The target is the endoribonuclease YbeY, from Pseudomonadota.

Target sequence: MSEIHIQRAVPAAGIPTAASLRGWAEAARGRKKGEITIRIVAAAESQALNRDFRGKDKPTNVLSFPMGEPGYLGDIVICAPVVAAEAVEQGKAARAHWAHMVVHGVLHLLGHDHIQDDEAEKMEALERKLLARLGFPDPY

Starting nanobody, with residues numbered in order along the chain: DVQLVESGGGLVQPGGSLRLSCAASESTLKIPYGAWYRQGPGEQRELVAVIMLLAPNKYADSVKGRFTISRDNAKNMVYLLMSNLRPEDTAVYYCNRGRDSPWGQGTQVTVSS

Predicted structure:
């Protein structure tokens, strides 16, 4: 049994339930094995992590920290205020944008974090397929 | 590529303690995760402990309660504090700081009376 752990460092309002977050992460993980931890954070913590581990001193929507060890896929940090702001700016339902962020983060843990344009296109295609299966529109 | 440098090994009596260190040479970016492995004489390399950014630390059953993995993000270091050492802990200890990290030379720990 490979667990998916949800940590919330922000108030629950405006954030999907832990059950929804786990369900979306499980769908994206598919048959792959390994634990995942998803932490929901505010802007300050996102900014500190992005600065410390990516060299970018600003908050960001999703950070993924893949782990190459058996049983441990990695950690995902999602910045609630950035996700909320992006949903408004892009005209997306909040729940749909959250589902996309979770799927996006898990696919990065699975090794879909490639720089080349053809790898990005493959990842986006997989995101569309997974989100459609979950009942969400094309995010692109 | 990141080159990993293990240190802190040595000869110690049963019941003793050592702290191993794992540095990521030539890396300017901090790495929030790590793992320690060990390889005894004639044995395959086995996972000893894992630390990740968010998840609780994990340990092999043989070392639970005796070993503690930790990290110092400011120094980009991962440590293994080994307490109550036993002769069966004798091994070369290796760290890993991600799936793209090559193995380092390791650090020898010898527990002998």
């Amino acid at each position: 049994m490979s667990e998916i752990h949800i940590q919330r460092a922000v108030p629950a309002a405006g954030i999907p339930t832990a059950a929804s977050l786990r369900g979306w992460a499980e769908a994206a993980r598919g048959r792959k094995k390994g634990e995942i931890t998803i932490r929901i954070v505010a802007a300050a913590e996102s900014q500190a992590l992005n600065r410390d581990f990516r060299g970018k001193d600003k908050p960001t929507n999703v950070l993924s920290f893949p782990m190459g060890e058996p049983g441990y896929l990695g950690d995902i940090v999602i910045c609630a205020p950035v996700v909320a702001a992006e949903a408004v700016e892009q005209g997306k339902a909040a729940r749909a944008h959250w589902a996309h962020m979770v799927v996006h983060g898990v696919l990065h843990l699975l090794g879909h974090d490639h720089i080349q344009d053809d790898e990005a296109e493959k990842m986006e295609a997989l995101e569309r397929k997974l989100l459609a299966r979950l009942g969400f529109p094309d995010p692109y | 590529d990141v080159q990993l440098v293990e240190s802190g090994g040595g000869l110690v009596q049963p019941g003793g303690s050592l702290r191993l260190s794992c540095a990521a040479s030539e890396s300017t970016l901090k790495i929030p995760y790590g793992a320690w492995y060990r390889q005894g004489p004639g044995e395959q390399r086995e996972l000893v402990a894992v630390i990740m950014l968010l998840a609780p630390n994990k340990y092999a059953d043989s070392v639970k309660g005796r070993f503690t993995i930790s990290r110092d993000n400011a120094k980009n270091m991962v440590y293994l504090l080994m307490s109550n050492l036993r002769p069966e802990d004798t091994a070369v200890y290796y760290c890993n700081r991600g799936r793209d990290s090559p193995w380092g030379q390791g650090t020898q720990v010898t527990v002998s009376s």

Every structure and every effect below is computed by a model: likely, but not checked by experiment.

## Round 1: K30W + M52W + K58E

This round changes Lys30 in CDR1 and Met52 and Lys58 in CDR2. Computed binding goes down, so the baseline remains the starting design. Lys30 packs against the target's Phe53; Trp30 keeps that contact and adds Asp52. Trp52 still lies against the target's Met67 and Tyr72, as Met52 does. Lys58, however, has a salt bridge with the target's Glu35 and packs on Tyr72, and Glu58 holds neither. A likely factor is the negative charge now placed near Glu35, though the binder also shifts as a whole and the three mutations cannot be separated.

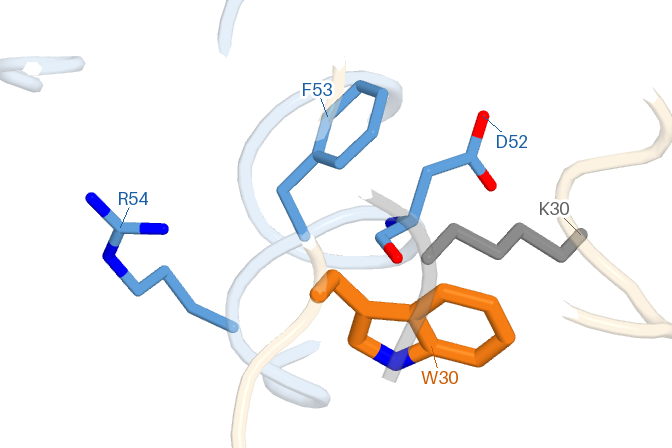
K30W beside the target's Asp52, Phe53 and Arg54; the old side chain is gray, the new one orange and the target's residues blue. Throughout, dashed lines are the polar contacts of just the one model drawn; the description keeps to bonds found in a majority of the models.

## Round 2: L53V + K58R + R99K

Two CDR2 residues and one in CDR3 change together. The trio is inferior by the score, and the baseline is kept. Leu53 packs on the target's Phe53 and Phe65, while the smaller Val53 reaches only Phe65; its backbone hydrogen bond to Asp75 survives. Arg58 preserves the salt bridge with Glu35 but not the packing on Tyr72. Lys99 gives up Arg99's hydrogen bond to the backbone of the target's Leu109. Lost contact at all three positions may add up, but no single mutation can be blamed.

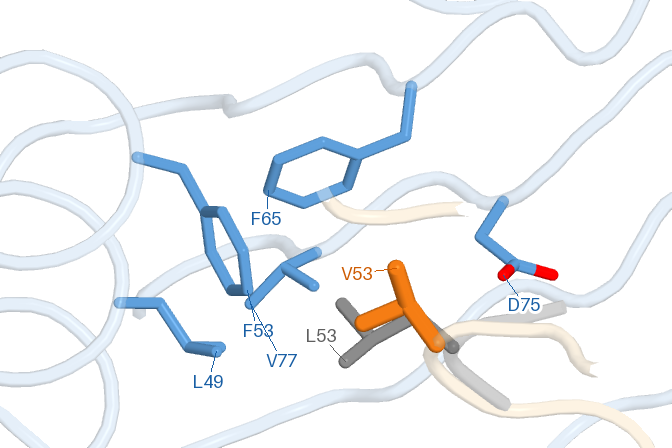
L53V with the target's Leu49, Phe53, Phe65, Asp75 and Val77.

## Round 3: L54Q

Leu54, in CDR2, is replaced alone. The predicted effect is strongly negative, and the baseline stands. In the baseline, the backbone of Leu54 hydrogen-bonds to the target's Gln7 and Asp75, while its side chain packs on Thr37, Arg39 and Asp75. The model cannot place the Gln54 variant reliably, so its contacts can't be read. The inference is that a polar amide is a poor substitute for a greasy side chain here.

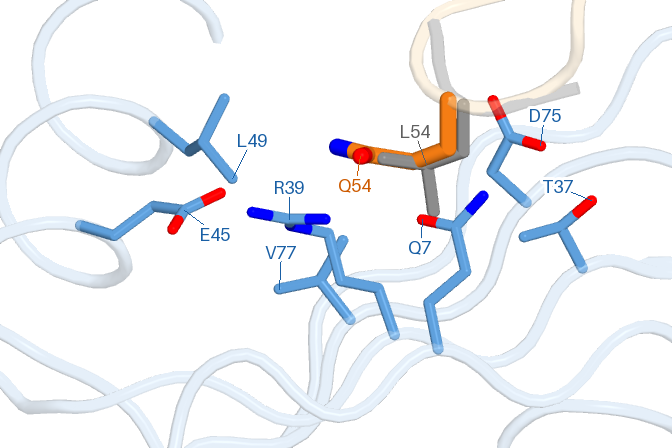
L54Q with the target's Gln7, Thr37, Arg39, Glu45, Leu49, Asp75 and Val77.

## Round 4: P32D + G34I + I51K

Here Pro32 and Gly34 of CDR1 change along with Ile51 of CDR2. Computed binding falls, and none of the three is carried forward. Pro32 rests on the target's Phe53 and Phe65. Asp32 keeps Phe65 and forms a salt bridge with Arg54, but loses Phe53. Position 34 has no lasting contact before or after, and position 51 only grazes Met67 in both versions. Perhaps the new charge pair does not repay the lost nonpolar contact, although the other two mutations could also contribute.

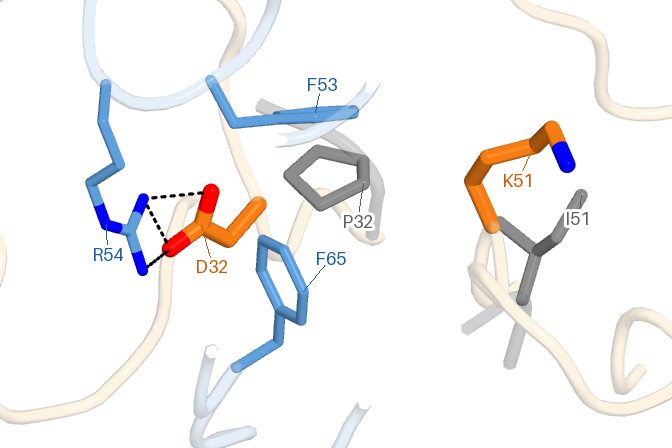
P32D and I51K near the target's Phe53, Arg54 and Phe65.

## Round 5: L53M

Leu53 in CDR2 becomes methionine, with nothing else altered. By the score the two are level, so the baseline does not change. Met53 still covers the target's Phe53 and Phe65 and also packs on Asp75, but the backbone hydrogen bond to Asp75 is gone. Elsewhere, the binder's Lys30 and Arg99 gain salt bridges with the target's Asp52 and Glu69, while Arg99 drops its bond to the Leu109 backbone. Met is nonpolar and close to Leu in size, which may be why the swap is tolerated.

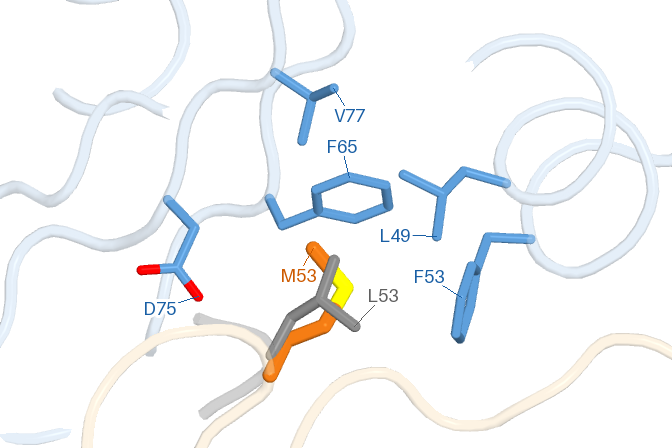
L53M with the target's Leu49, Phe53, Phe65, Asp75 and Val77.

## Round 6: K30Y + L54Q + K58W

L54Q returns, now with aromatic residues at positions 30 and 58. The combination is far inferior by the score; the baseline holds. Its modelled pose is too uncertain to show what replaces Lys30's packing on Phe53, Leu54's contacts around Asp75 or Lys58's salt bridge with Glu35. L54Q is also strongly unfavorable by itself, so it probably contributes here, but the shares of K30Y and K58W stay unknown.

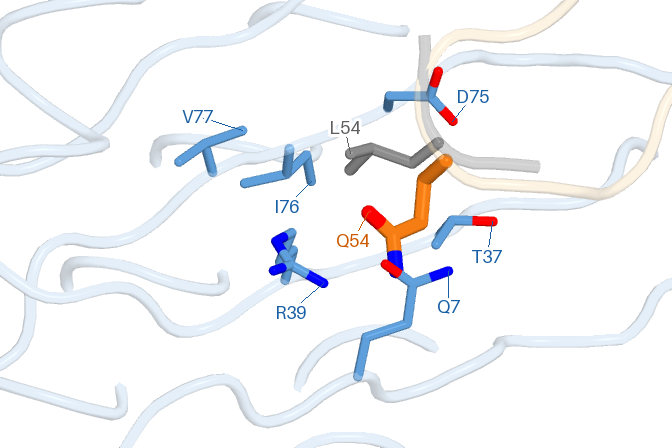
L54Q, with the variant laid onto the earlier design's pose, near the target's Gln7, Thr37, Arg39, Asp75, Ile76 and Val77.

## Round 7: P32D + I51E + R99N

One residue in each CDR changes. The predicted effect is negative, leaving the baseline in place. Asp32 again pairs with the target's Arg54, this time without touching either Phe53 or Phe65. Glu51 makes no more of Met67 than Ile51 does. Asn99 packs on the target's Gly68 but lacks Arg99's hydrogen bond to the Leu109 backbone, and the binder's Met52 comes away from Met67. A plausible reading is that lost nonpolar cover over the two phenylalanines matters, with the effect of R99N mixed in.

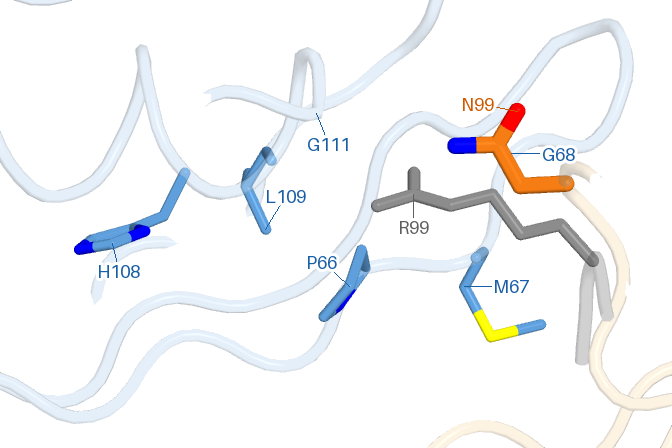
R99N near the target's Pro66, Met67, Gly68, His108, Leu109 and Gly111.

## Round 8: K30I + I51V + L53G

This round trims or swaps side chains at one CDR1 and two CDR2 positions. Computed binding drops sharply, and the baseline is unchanged. No dependable pose emerges, so the new contacts are unknown. What is at stake is clearer: Lys30 packs on the target's Phe53, and Leu53 covers both Phe53 and Phe65. Glycine has no side chain to do that job, a likely part of the loss, but the mutations are not tested apart.

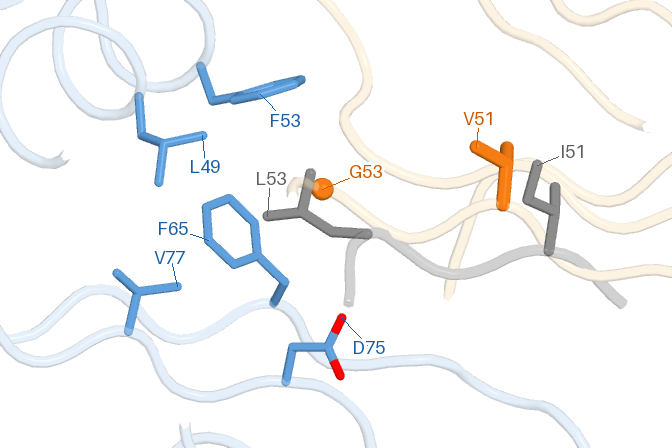
L53G and I51V with the target's Leu49, Phe53, Phe65, Asp75 and Val77.

## Round 9: K30E

Only Lys30, in CDR1, changes. The mutant is inferior by the score, so lysine stays in the baseline. Glu30 still packs on the target's Phe53, but it now sits close to Asp52, which is also negative. Repulsion between the two is the simplest explanation. The binder's Met52 also loses its packing on Met67.

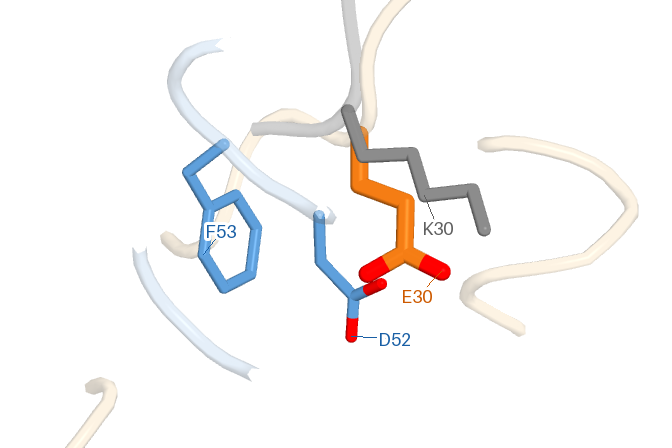
K30E beside the target's Asp52 and Phe53.

## Round 10: Y33W + V50M + G98S

Tyr33 of CDR1, Val50 of CDR2 and Gly98 of CDR3 are replaced together. Computed binding goes up, and all three mutations enter the new baseline. Tyr33 packs on the target's Phe65 and Met67 and hydrogen-bonds to the Pro66 backbone; Trp33 packs on Met67, Gly68 and Glu69 instead. Met50 adds Glu69 to Val50's contact with Tyr72, and the binder's Leu47 now reaches Glu69 too. Position 98 has no lasting contact either way. Larger side chains at 33 and 50 may explain the gain, but their shares are not resolved.

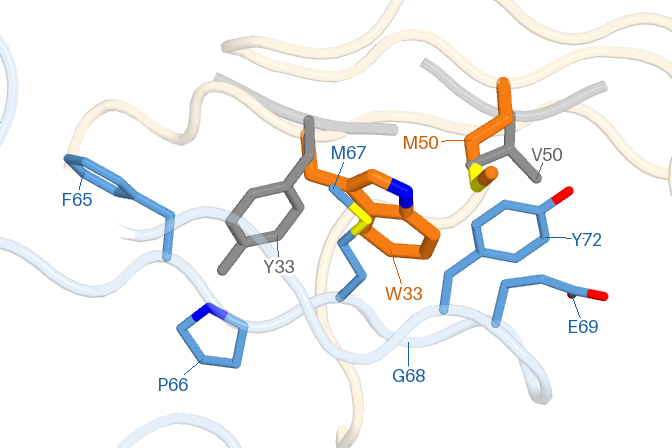
Y33W and V50M with the target's Phe65, Pro66, Met67, Gly68, Glu69 and Tyr72.

## Round 11: K30R + L54M + N96Y

Against the new baseline, one residue changes in each CDR. The predicted effect is strongly negative, and the trio is dropped. Arg30 packs on the target's Phe53 just as Lys30 does. Met54 keeps both backbone hydrogen bonds but loses Val77. Tyr96 gains packing on Glu69, while the binder's Leu47 loses it and Arg99 loses its bond to the Leu109 backbone. These modest changes do not account for so large a fall.

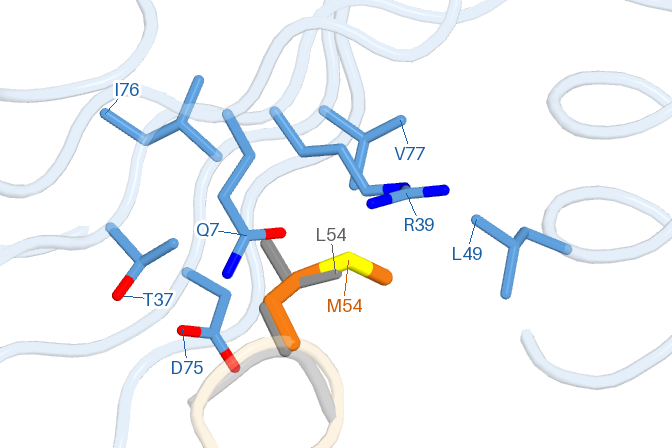
L54M with the target's Gln7, Thr37, Arg39, Leu49, Asp75, Ile76 and Val77.

## Round 12: M50Y

Met50, in CDR2, becomes tyrosine on its own. Computed binding falls steeply, so Met50 remains in the baseline. Tyr50 keeps the target's Tyr72 and gains Met67, but gives up Glu69. Around it, the binder's Trp33 leaves Gly68 and Leu47 leaves Glu69, even as other contacts with Tyr72 appear. The rigid, bulkier ring may disturb its neighbors; a count of contacts alone would not predict this result.

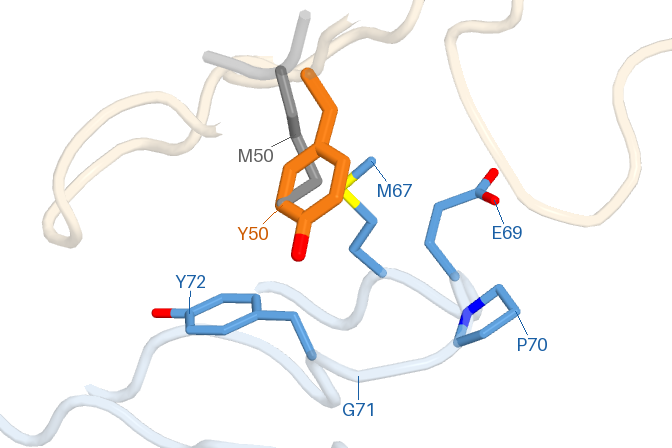
M50Y with the target's Met67, Glu69, Pro70, Gly71 and Tyr72.

## Round 13: P32W + M52W + L54Y

Three aromatic residues go in at once, one in CDR1 and two in CDR2. The set is far inferior by the score, and the baseline survives intact. Trp32 exchanges the target's Phe65 for Asp52, and Trp52 exchanges Met67 for Tyr72 and Gly74. Tyr54 keeps its backbone bonds and gains a hydrogen bond to Glu45, but no longer packs on Thr37. The whole binder shifts, possibly because so much added bulk cannot fit in the original pose. Which ring matters most is unclear.

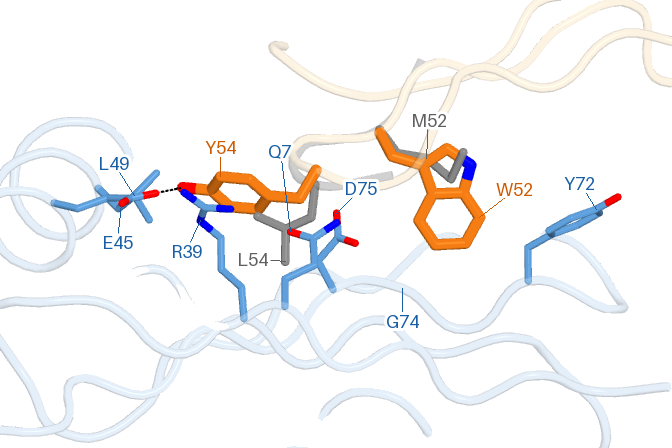
L54Y and M52W with the target's Gln7, Arg39, Glu45, Leu49, Tyr72, Gly74 and Asp75.

## Round 14: P32W + W33P + M52A

Positions 32 and 33 of CDR1 change with position 52 of CDR2. The score is essentially unmoved, and the baseline carries on as before. Trp32 holds the target's Phe53 but not Phe65. Pro33 packs on Phe65 and Met67, giving up Gly68 and Glu69, and Ala52 makes only marginal contact. Meanwhile the binder's Met50 gains Met67, and Leu54 loses its backbone bond to Gln7. Gains and losses may offset one another, so this result does not show that any one of the three is neutral.

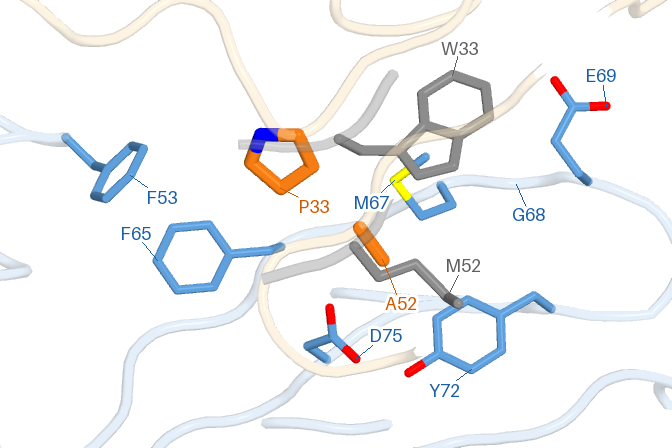
W33P and M52A with the target's Phe53, Phe65, Met67, Gly68, Glu69, Tyr72 and Asp75.

## Round 15: L53I

Leu53 of CDR2 becomes isoleucine, a lone mutation. It proves inferior by the score, and the baseline keeps leucine. Ile53 still packs on the target's Phe53 and Phe65 and retains the backbone hydrogen bond to Asp75, but loses contact with Leu49. The two side chains are equally greasy, so the difference probably lies in shape: isoleucine branches closer to the backbone.

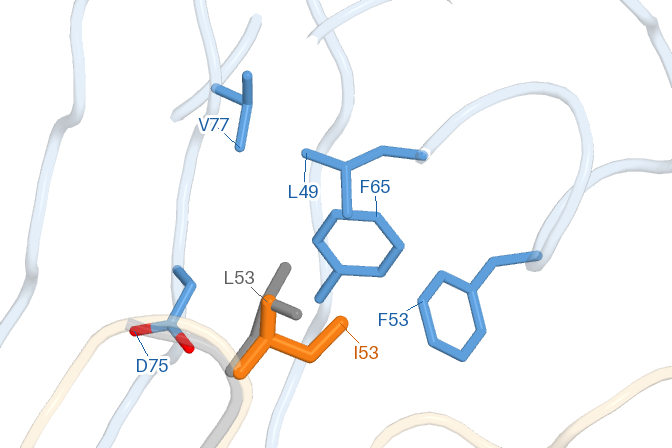
L53I with the target's Leu49, Phe53, Phe65, Asp75 and Val77.

## Round 16: M52R

Met52, in CDR2, is exchanged for arginine alone. The predicted effect is positive, and M52R joins the baseline. Met52 only packs on the target's Met67. Arg52 keeps that contact while forming salt bridges with Glu35 and Asp75 and a hydrogen bond to Thr37. The binder's Lys58 also gains a hydrogen bond to Tyr72. A positive charge facing two acidic residues is the likely source of the improvement.

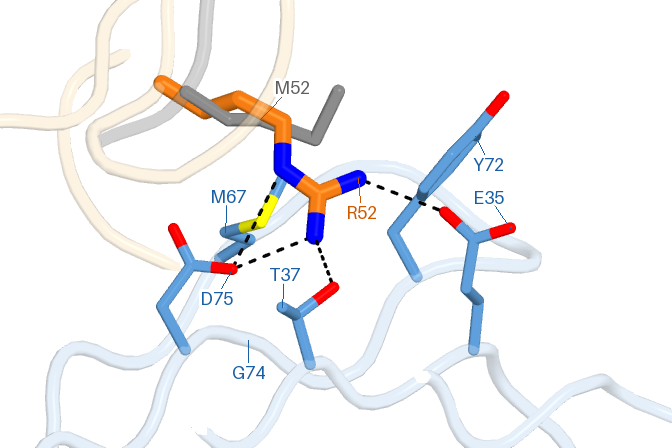
M52R with the target's Glu35, Thr37, Met67, Tyr72, Gly74 and Asp75.

## Round 17: P32V + W33Y + L54H

Two CDR1 residues and Leu54 of CDR2 change together. Computed binding falls by a large margin, and the baseline is retained. Val32 keeps both phenylalanine contacts, and Tyr33 gains several, including hydrogen bonds with the target's Asp75. His54, however, loses packing on Thr37 and Val77 and the backbone bond to Asp75, while the binder's Arg52 loses Thr37 and Met67. The pose shifts as well. The polar ring at 54 is a plausible contributor, not a proven sole cause.

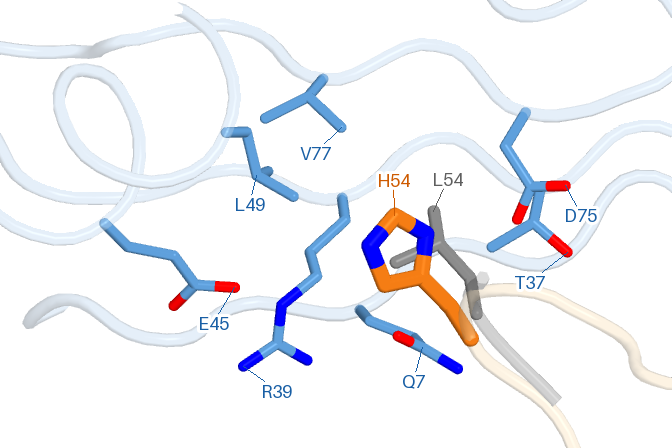
L54H with the target's Gln7, Thr37, Arg39, Glu45, Leu49, Asp75 and Val77.

## The best design

The best design overall is the baseline after round 16: the starting nanobody plus Y33W, V50M, G98S and M52R. Its computed binding is far above the start.

Final sequence: DVQLVESGGGLVQPGGSLRLSCAASESTLKIPWGAWYRQGPGEQRELVAMIRLLAPNKYADSVKGRFTISRDNAKNMVYLLMSNLRPEDTAVYYCNRSRDSPWGQGTQVTVSS

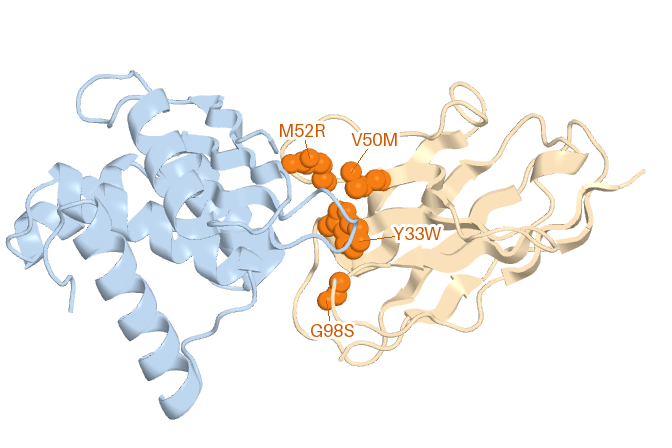
The whole final complex, with the target in pale blue, the binder in pale orange and the side chains that differ from the start as orange spheres.

## What this target wants from a binder

The predictions favor a greasy CDR2 tip flanked by positive charge. Position 54 looks strictest: keep leucine against the target's Thr37, Arg39, Asp75 and Val77. Gln fails alone, and Met, Tyr and His all sit in combinations that fall far. At 53, leucine or methionine suits the ground around Phe53 and Phe65; isoleucine is worse alone, and valine and glycine appear only in losing sets.

Position 52 favors arginine, which answers the target's Glu35 and Asp75. At 58, lysine is the safest choice, though its replacements were never tested alone. At 30, keep lysine and avoid a negative charge near Asp52. At 50, methionine is favored over tyrosine.

Other advice is softer. Trp33 belongs to an improving set, yet a set that removes it scores level. Pro32 covers Phe53 and Phe65, and aspartate there appears only in losing sets. Arg99 is worth keeping for its bond to the Leu109 backbone, although its replacements also came with other mutations.